Mutations in a nanobody designed against a DUF2188 protein

The target was a DUF2188 domain-containing protein from Pseudomonadaceae.

Target sequence: MDKYHVNPTPMGWELTDQQSQETVLRTLTKDEMFTGLDSLMEGKTASVEVYDRHGTLEEERPYPGSSHPVSTR

Starting nanobody, numbered sequentially along the chain: QVQLVETGGGLVQAGGSLRLSCAASGRSISSYIIAWFRQAPGTEREFVALIIPAGATLYADSVKGRFVISRDNDKNMAYLQMNSLKSEDTAIYYCGAAKTVWLGGSIFDDDFDYWGQGTQVTVSS

Co-folded model of the target and the binder:
């Protein structure tokens, strides 16, 4: 199963492949990241973990499937 | 340094299919995002499809469901299978390579570090 992280950056957002540790996509906004991510992961089996600006896991998005918000701590 | 060469272009009737190849040399493309862009006379170079190292793909709306991008890292190749071709698909097709791309409303050629020379695809009505 492919695993990715979505993290905020000073310039926007980045998607990082967890196996290679390489950044694949960058966007200016979170909405653009999720639009691109949904298109990119169409038809694939993957897990995407979304982090907030404090480094806390905010959401888990399985593909295929629906997102699973994680309770804020 | 990466050199890219496109092949497989040609003349095809509307409704037909064509497969483009992008051969890379100089360095393995296994860690690169590979994309196809196209340019018709009098227009800007337009995004068609991309494939990331892990194999996930992204398509322009105009080609989604008709075109399939793929890669063979062992052969240092990428491919674009074009099905159900239309006259508006007529263009010079370019492959490009990048480490990372910026997504916005569109994907622009500015992010790509290496380009091939292009191959002409002509779809007759």
């Amino acid at each position: 199963m492919d695993k990715y992280h979505v993290n905020p950056t000073p310039m926007g957002w980045e998607l990082t492949d967890q196996q290679s540790q390489e950044t694949v996509l960058r966007t200016l906004t979170k909405d653009e990241m999720f639009t691109g991510l949904d298109s990119l992961m169409e038809g694939k089996t993957a897990s995407v973990e979304v982090y907030d600006r404090h480094g806390t896991l905010e959401e888990e998005r399985p593909y295929p499937g629906s997102s699973h918000p994680v309770s804020t701590r | 340094q990466v050199q890219l060469v496109e092949t497989g272009g040609g003349l095809v009737q509307a409704g037909g299919s064509l497969r483009l190849s992008c051969a890379a040399s100089g360095r393995s493309i296994s860690s690169y995002i590979i994309a196809w862009f196209r340019q018709a006379p009098g227009t800007e170079r337009e995004f068609v499809a991309l494939i990331i190292p892990a194999g996930a793909t992204l398509y322009a709306d105009s080609v989604k469901g008709r075109f399939v991008i793929s890669r063979d890292n062992d052969k240092n190749m990428a491919y674009l299978q074009m099905n159900s071709l239309k006259s508006e698909d007529t263009a010079i097709y370019y492959c490009g390579a990048a480490k990372t791309v910026w997504l916005g409303g569109s994907i622009f050629d500015d992010d790509f570090d290496y380009w091939g020379q292009g191959t002409q695809v002509t779809v007759s009505s």

Every structure and binding outcome here was computed rather than measured.

The first variant combined I33M, L50H, G104H and G105A. Binder I33 had packed against target V24, while L50 grazed target L40 and both CDR3 glycines grazed target E32. The set was judged a predicted loss for binding. No reliable pose emerged, leaving the cause open.

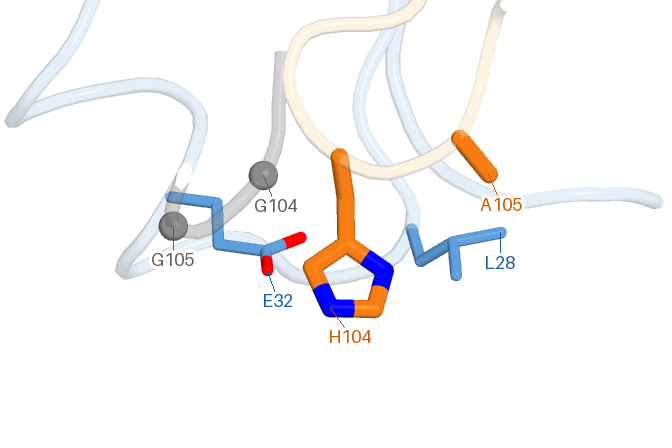
G104H and G105A near target L28 and E32, with old side chains gray, new ones orange and target residues blue. These views use one predicted model apiece and draw its polar contacts as dashes; only those that persist from model to model count as bonds in the text.

L58Y and W102T altered a CDR2 leucine resting on target S39 and a CDR3 tryptophan covering target M11, R26, T27 and L28. Bearing these mutations, the binder was predicted to bind less strongly. Its placement was uncertain, but threonine probably could not cover the same surface.

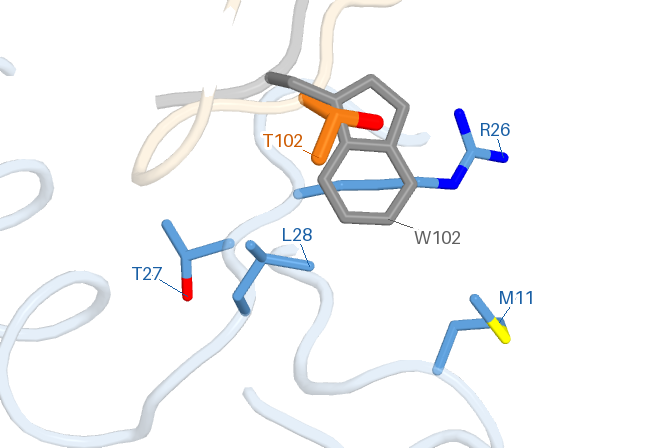
W102T beside target M11, R26, T27 and L28.

L50Y was paired with L103Y. Binder L50 had grazed target L40, and L103 had made a backbone hydrogen bond with target R26 while packing on T27 and G36. With the pair, predicted binding came out weaker than for the running best. No dependable pose showed which tyrosine mattered.

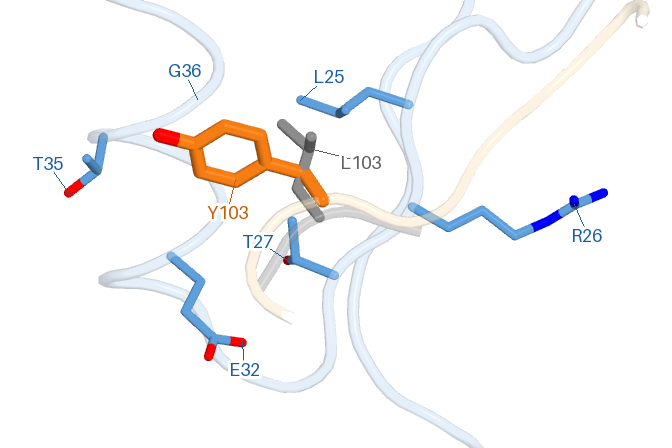
L103Y beside target L25, R26, T27, E32, T35 and G36.

S31D, I52R, L58R and T100S came next. Binder S31 had brushed target E22, I52 had packed on target Y4, V24 and L40, L58 on S39, and T100 on T23 and R26, also hydrogen-bonding to the T23 backbone. These amounted to a predicted loss. The pose was unresolved, although arginine plausibly suited the hydrophobic patch under I52 poorly.

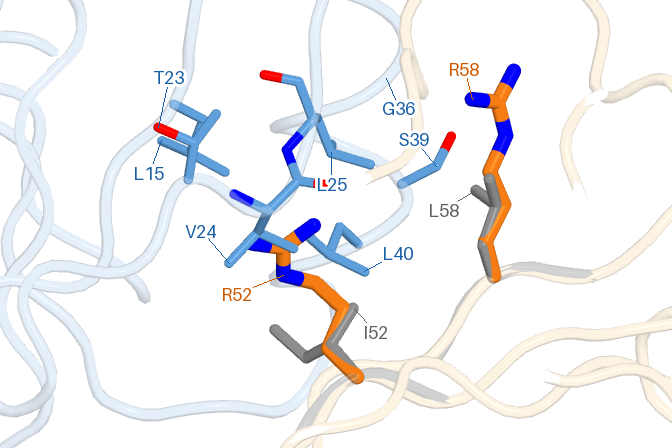
I52R and L58R overlaid on the earlier pose, near target V24, S39 and L40.

L50I, A56M and L58F changed residues that had grazed target L40, packed on target L40 and K44, and rested on target S39, respectively. Bearing them, the binder was expected to bind less strongly. No trustworthy pose resulted, but the larger side chains may have crowded the target helix.

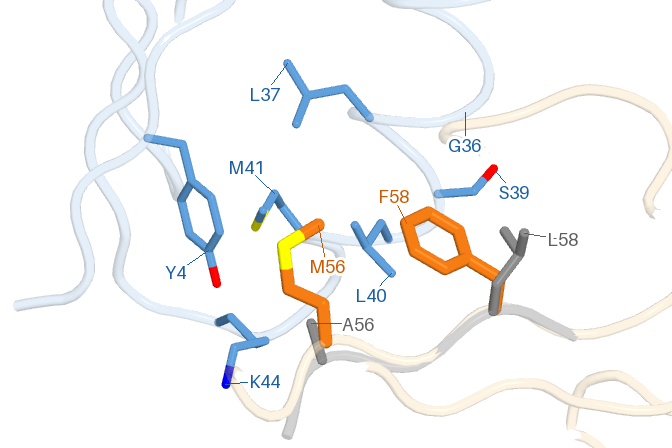
A56M and L58F overlaid on the earlier pose, near target S39, L40 and K44.

A56G removed the methyl group lying against target L40 and K44, and D113A replaced a CDR3 residue without steady target contact. Predicted binding came out far stronger, and this variant became the running best. G56 only skimmed L40 and K44, A113 stayed unengaged, and binder I52 and L103 lost packing on target V24 and G36, respectively. These contacts did not explain the gain, though glycine may have eased the CDR2 turn.

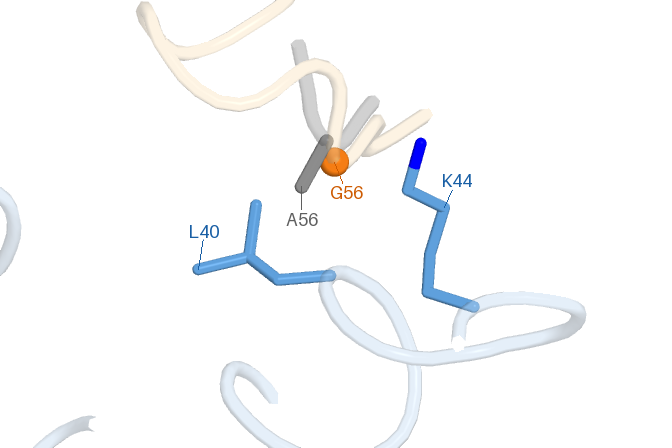
A56G beside target L40 and K44.

I52M, A54P and T100D followed. Binder I52 had packed on target L40, A54 had brushed target D2, Y4 and K44, and T100 had packed on target T23, V24 and R26, hydrogen-bonding to the T23 backbone. The set was judged a large predicted loss. The pose was unreliable; proline may have distorted CDR2, or aspartate fitted poorly against the target strand.

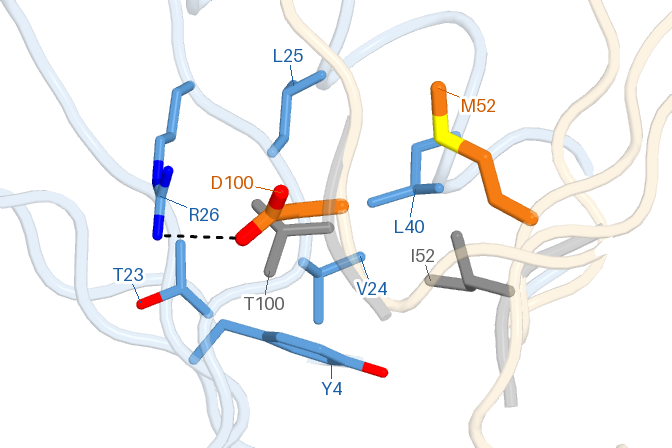
T100D and I52M near target T23, V24, R26 and L40.

A54G, L103Y and G104L were combined. Binder A54 had brushed target D2, Y4 and K44, L103 had bonded to the target R26 backbone, and G104 had grazed target E32. Bearing these mutations, the binder was predicted to bind more strongly and became the running best. The G54 backbone hydrogen-bonded to target K44, and Y103 kept the R26 bond while packing on target L25, T27, E32, T35 and G36. L104 packed on target L28, and I52 regained target V24. The added surface coverage probably helped, although no mutation was isolated.

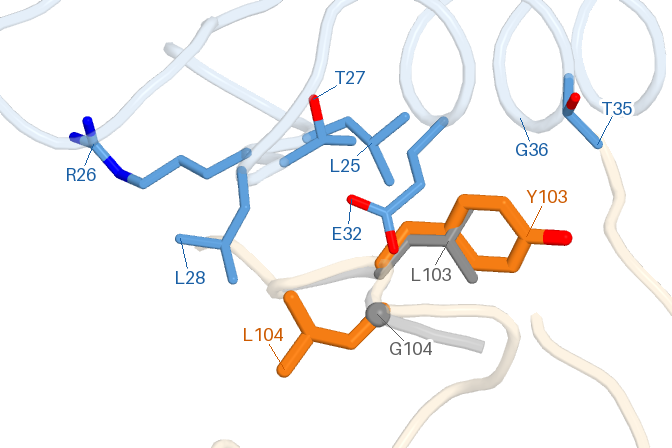
L103Y and G104L beside target L25, T27, L28, E32, T35 and G36.

G54K, G55D, V101F and Y103L were then tested. The binder glycines had bonded to and brushed target K44, respectively, V101 had paired with the backbone of target V24 and R26, and Y103 had spanned the target's strand and helix. With these, predicted binding came out stronger, giving a new running best. K54 kept its backbone bond, packed on target D2, formed a salt bridge with D17 and hydrogen-bonded to Q19, while D55 merely brushed K44. F101 kept the pairing and packed on target V24 and L25, whereas L103 retained only the R26 bond. Binder L58 gained packing on target L40 and T100 bonded to the V24 backbone, but I33 lost its packing on V24. Charge pairing and aromatic packing may together have outweighed the lost tyrosine contacts.

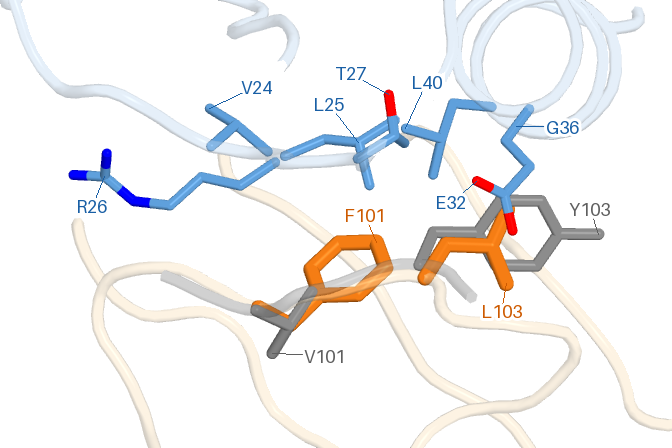
Y103L and V101F near target V24, L25, R26 and T27.

I33Y and F101Y altered a CDR1 residue grazing target V24 and the ring covering target V24 and L25. The pair was judged a large predicted loss. No credible pose remained, but extra bulk or a buried hydroxyl may have disturbed this nonpolar patch.

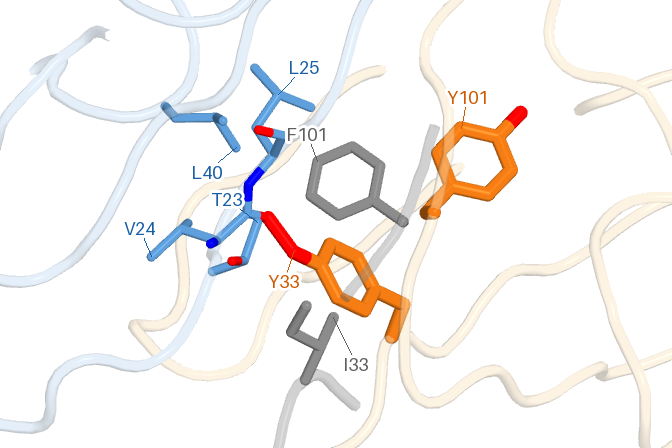
F101Y and I33Y near target V24, L25 and L40.

S28T accompanied K54G, F101V and L103Y. Binder S28 had no steady contact, K54 had engaged target D2, D17, Q19 and K44, F101 had covered target V24 and L25, and L103 had bonded to target R26. Bearing these mutations, the binder was expected to bind less strongly. T28 stayed unengaged, and G54 and V101 kept only backbone bonds. Y103 recovered its broad packing and I33 returned to target V24, but these apparently did not compensate for the lysine and phenylalanine together.

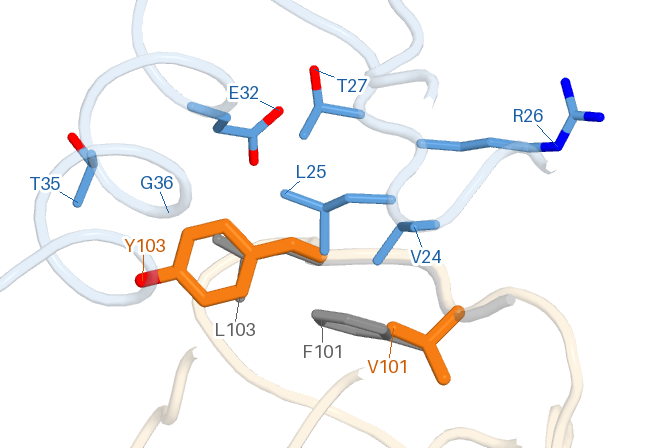
L103Y and F101V near target V24, L25, T27, E32 and G36.

I52Y, K54Y and T57I changed CDR2, where I52 had packed on target V24 and L40, K54 had paired with target D17, and T57 had brushed target S39 and L40. Predicted binding came out far weaker than for the running best. The pose was uncertain, but tyrosine could not have preserved the salt bridge.

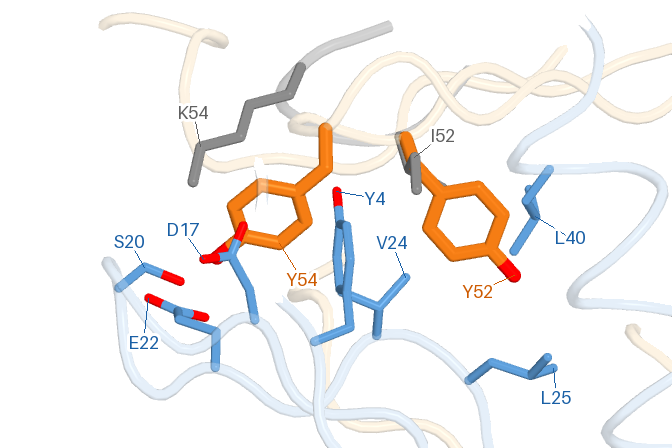
K54Y and I52Y overlaid on the earlier pose, near target D17, V24 and L40.

I52Q, K54Y and L103M replaced the isoleucine on target V24 and L40, the lysine paired with target D17, and the leucine bonded to target R26. They amounted to a large predicted loss. No reliable pose was found; losing both nonpolar packing and the charge pair was a plausible cause.

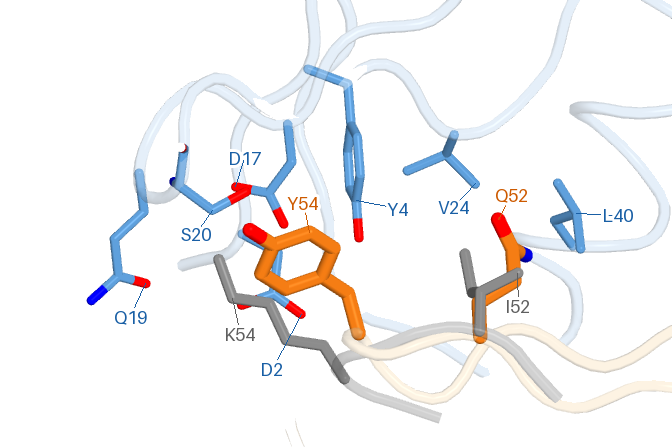
K54Y and I52Q overlaid on the earlier pose, near target D2, D17, V24 and L40.

K54R, G56R, F101W and L103Y were introduced together. Binder K54 had paired with target D17, G56 had skimmed target L40 and K44, F101 had covered V24 and L25, and L103 had bonded to R26. Bearing them, the binder was predicted to bind much less strongly. Its placement was unresolved, but every side chain grew, suggesting crowding.

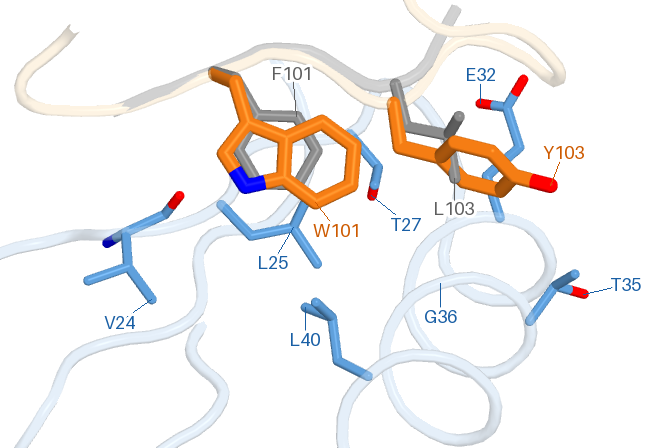
F101W and L103Y near target V24, L25, T27 and L40.

L58Y and K99N replaced a leucine packed on target L40 and a lysine salt-bridged to target E22. With the pair, predicted binding came out far weaker. Neither new residue held a steady contact, and binder K54 lost its packing on target D2. The missing hydrophobic contact and salt bridge could both have contributed.

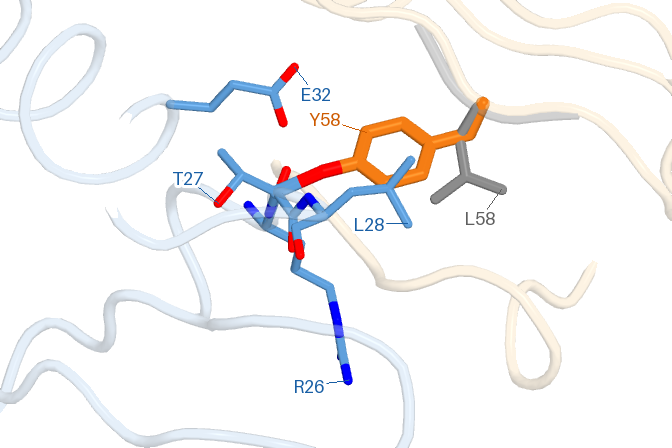
L58Y with the old binder overlaid on the new pose, showing target R26, T27, L28 and E32.

L50F, P53K, L58P and L104D followed. Binder L50 and P53 had grazed target L40 and Y4, respectively, while L58 had packed on target L40 and L104 on target L28. The set was judged a large predicted loss. The pose was unreliable, but moving a proline may have reshaped CDR2, and aspartate was probably a poor partner for L28.

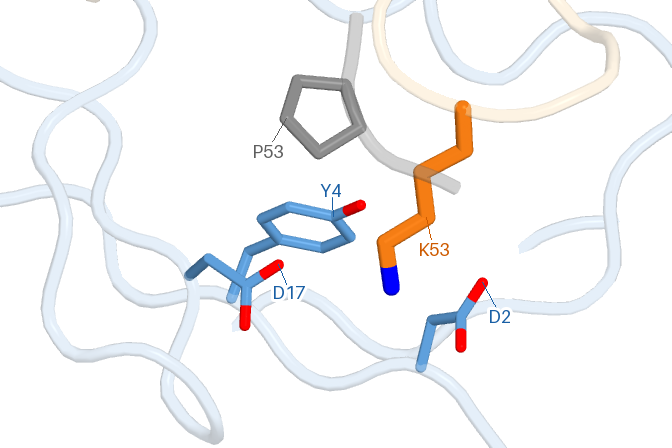
P53K overlaid on the earlier pose, near target D2, Y4 and D17.

I33D and L50F changed residues lightly touching target V24 and L40, respectively. Bearing both, the binder was expected to bind much less strongly. No dependable pose emerged, although charge and bulk may have been unwelcome beside this hydrophobic patch.

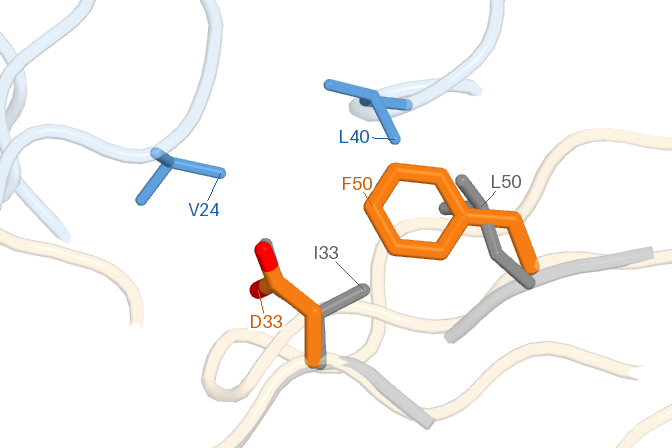
L50F and I33D overlaid on the earlier pose, near target V24 and L40.

The best design overall carried A54K, G55D, A56G, V101F, G104L and D113A. It was predicted to bind far more strongly than the starting nanobody, with a confidently modelled interface.

Final sequence: QVQLVETGGGLVQAGGSLRLSCAASGRSISSYIIAWFRQAPGTEREFVALIIPKDGTLYADSVKGRFVISRDNDKNMAYLQMNSLKSEDTAIYYCGAAKTFWLLGSIFDDDFAYWGQGTQVTVSS

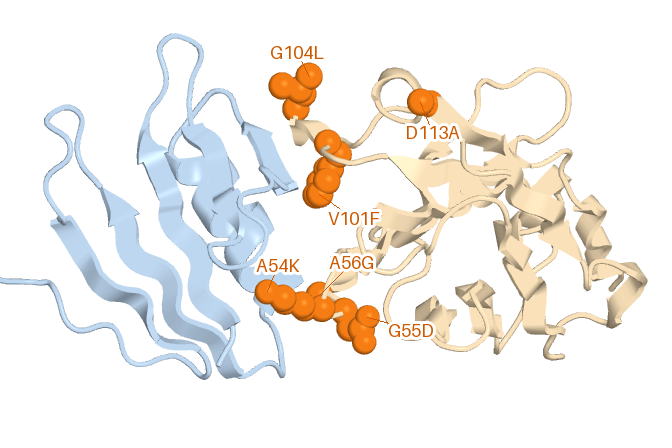
The final complex, with the target pale blue, the binder pale orange and side chains differing from the start as orange spheres.

The predictions favored a CDR3 laid along the target's T23 to L28 stretch, with hydrogen bonds from binder T100 and the backbones of F101 and L103. Large nonpolar side chains covered this stretch: F101 on target V24 and L25, W102 on R26, T27 and L28, and L104 on L28. Position 103 accommodated leucine or tyrosine, depending on context, and the G105 backbone bonded to target E32. In CDR2, the predictions favored aliphatic I52 and L58 against target L40, with glycine at 56. Binder lysines at 54, 64 and 99 complemented target D17, E42 and E22, respectively.

Changes to avoid, on these predictions, included larger side chains at binder positions 56 and 101, a small one at 102, an acidic one at 104, and replacement of I33, L50, I52, L58 or T100. Because mutations always came in groups, these preferences remained inferences.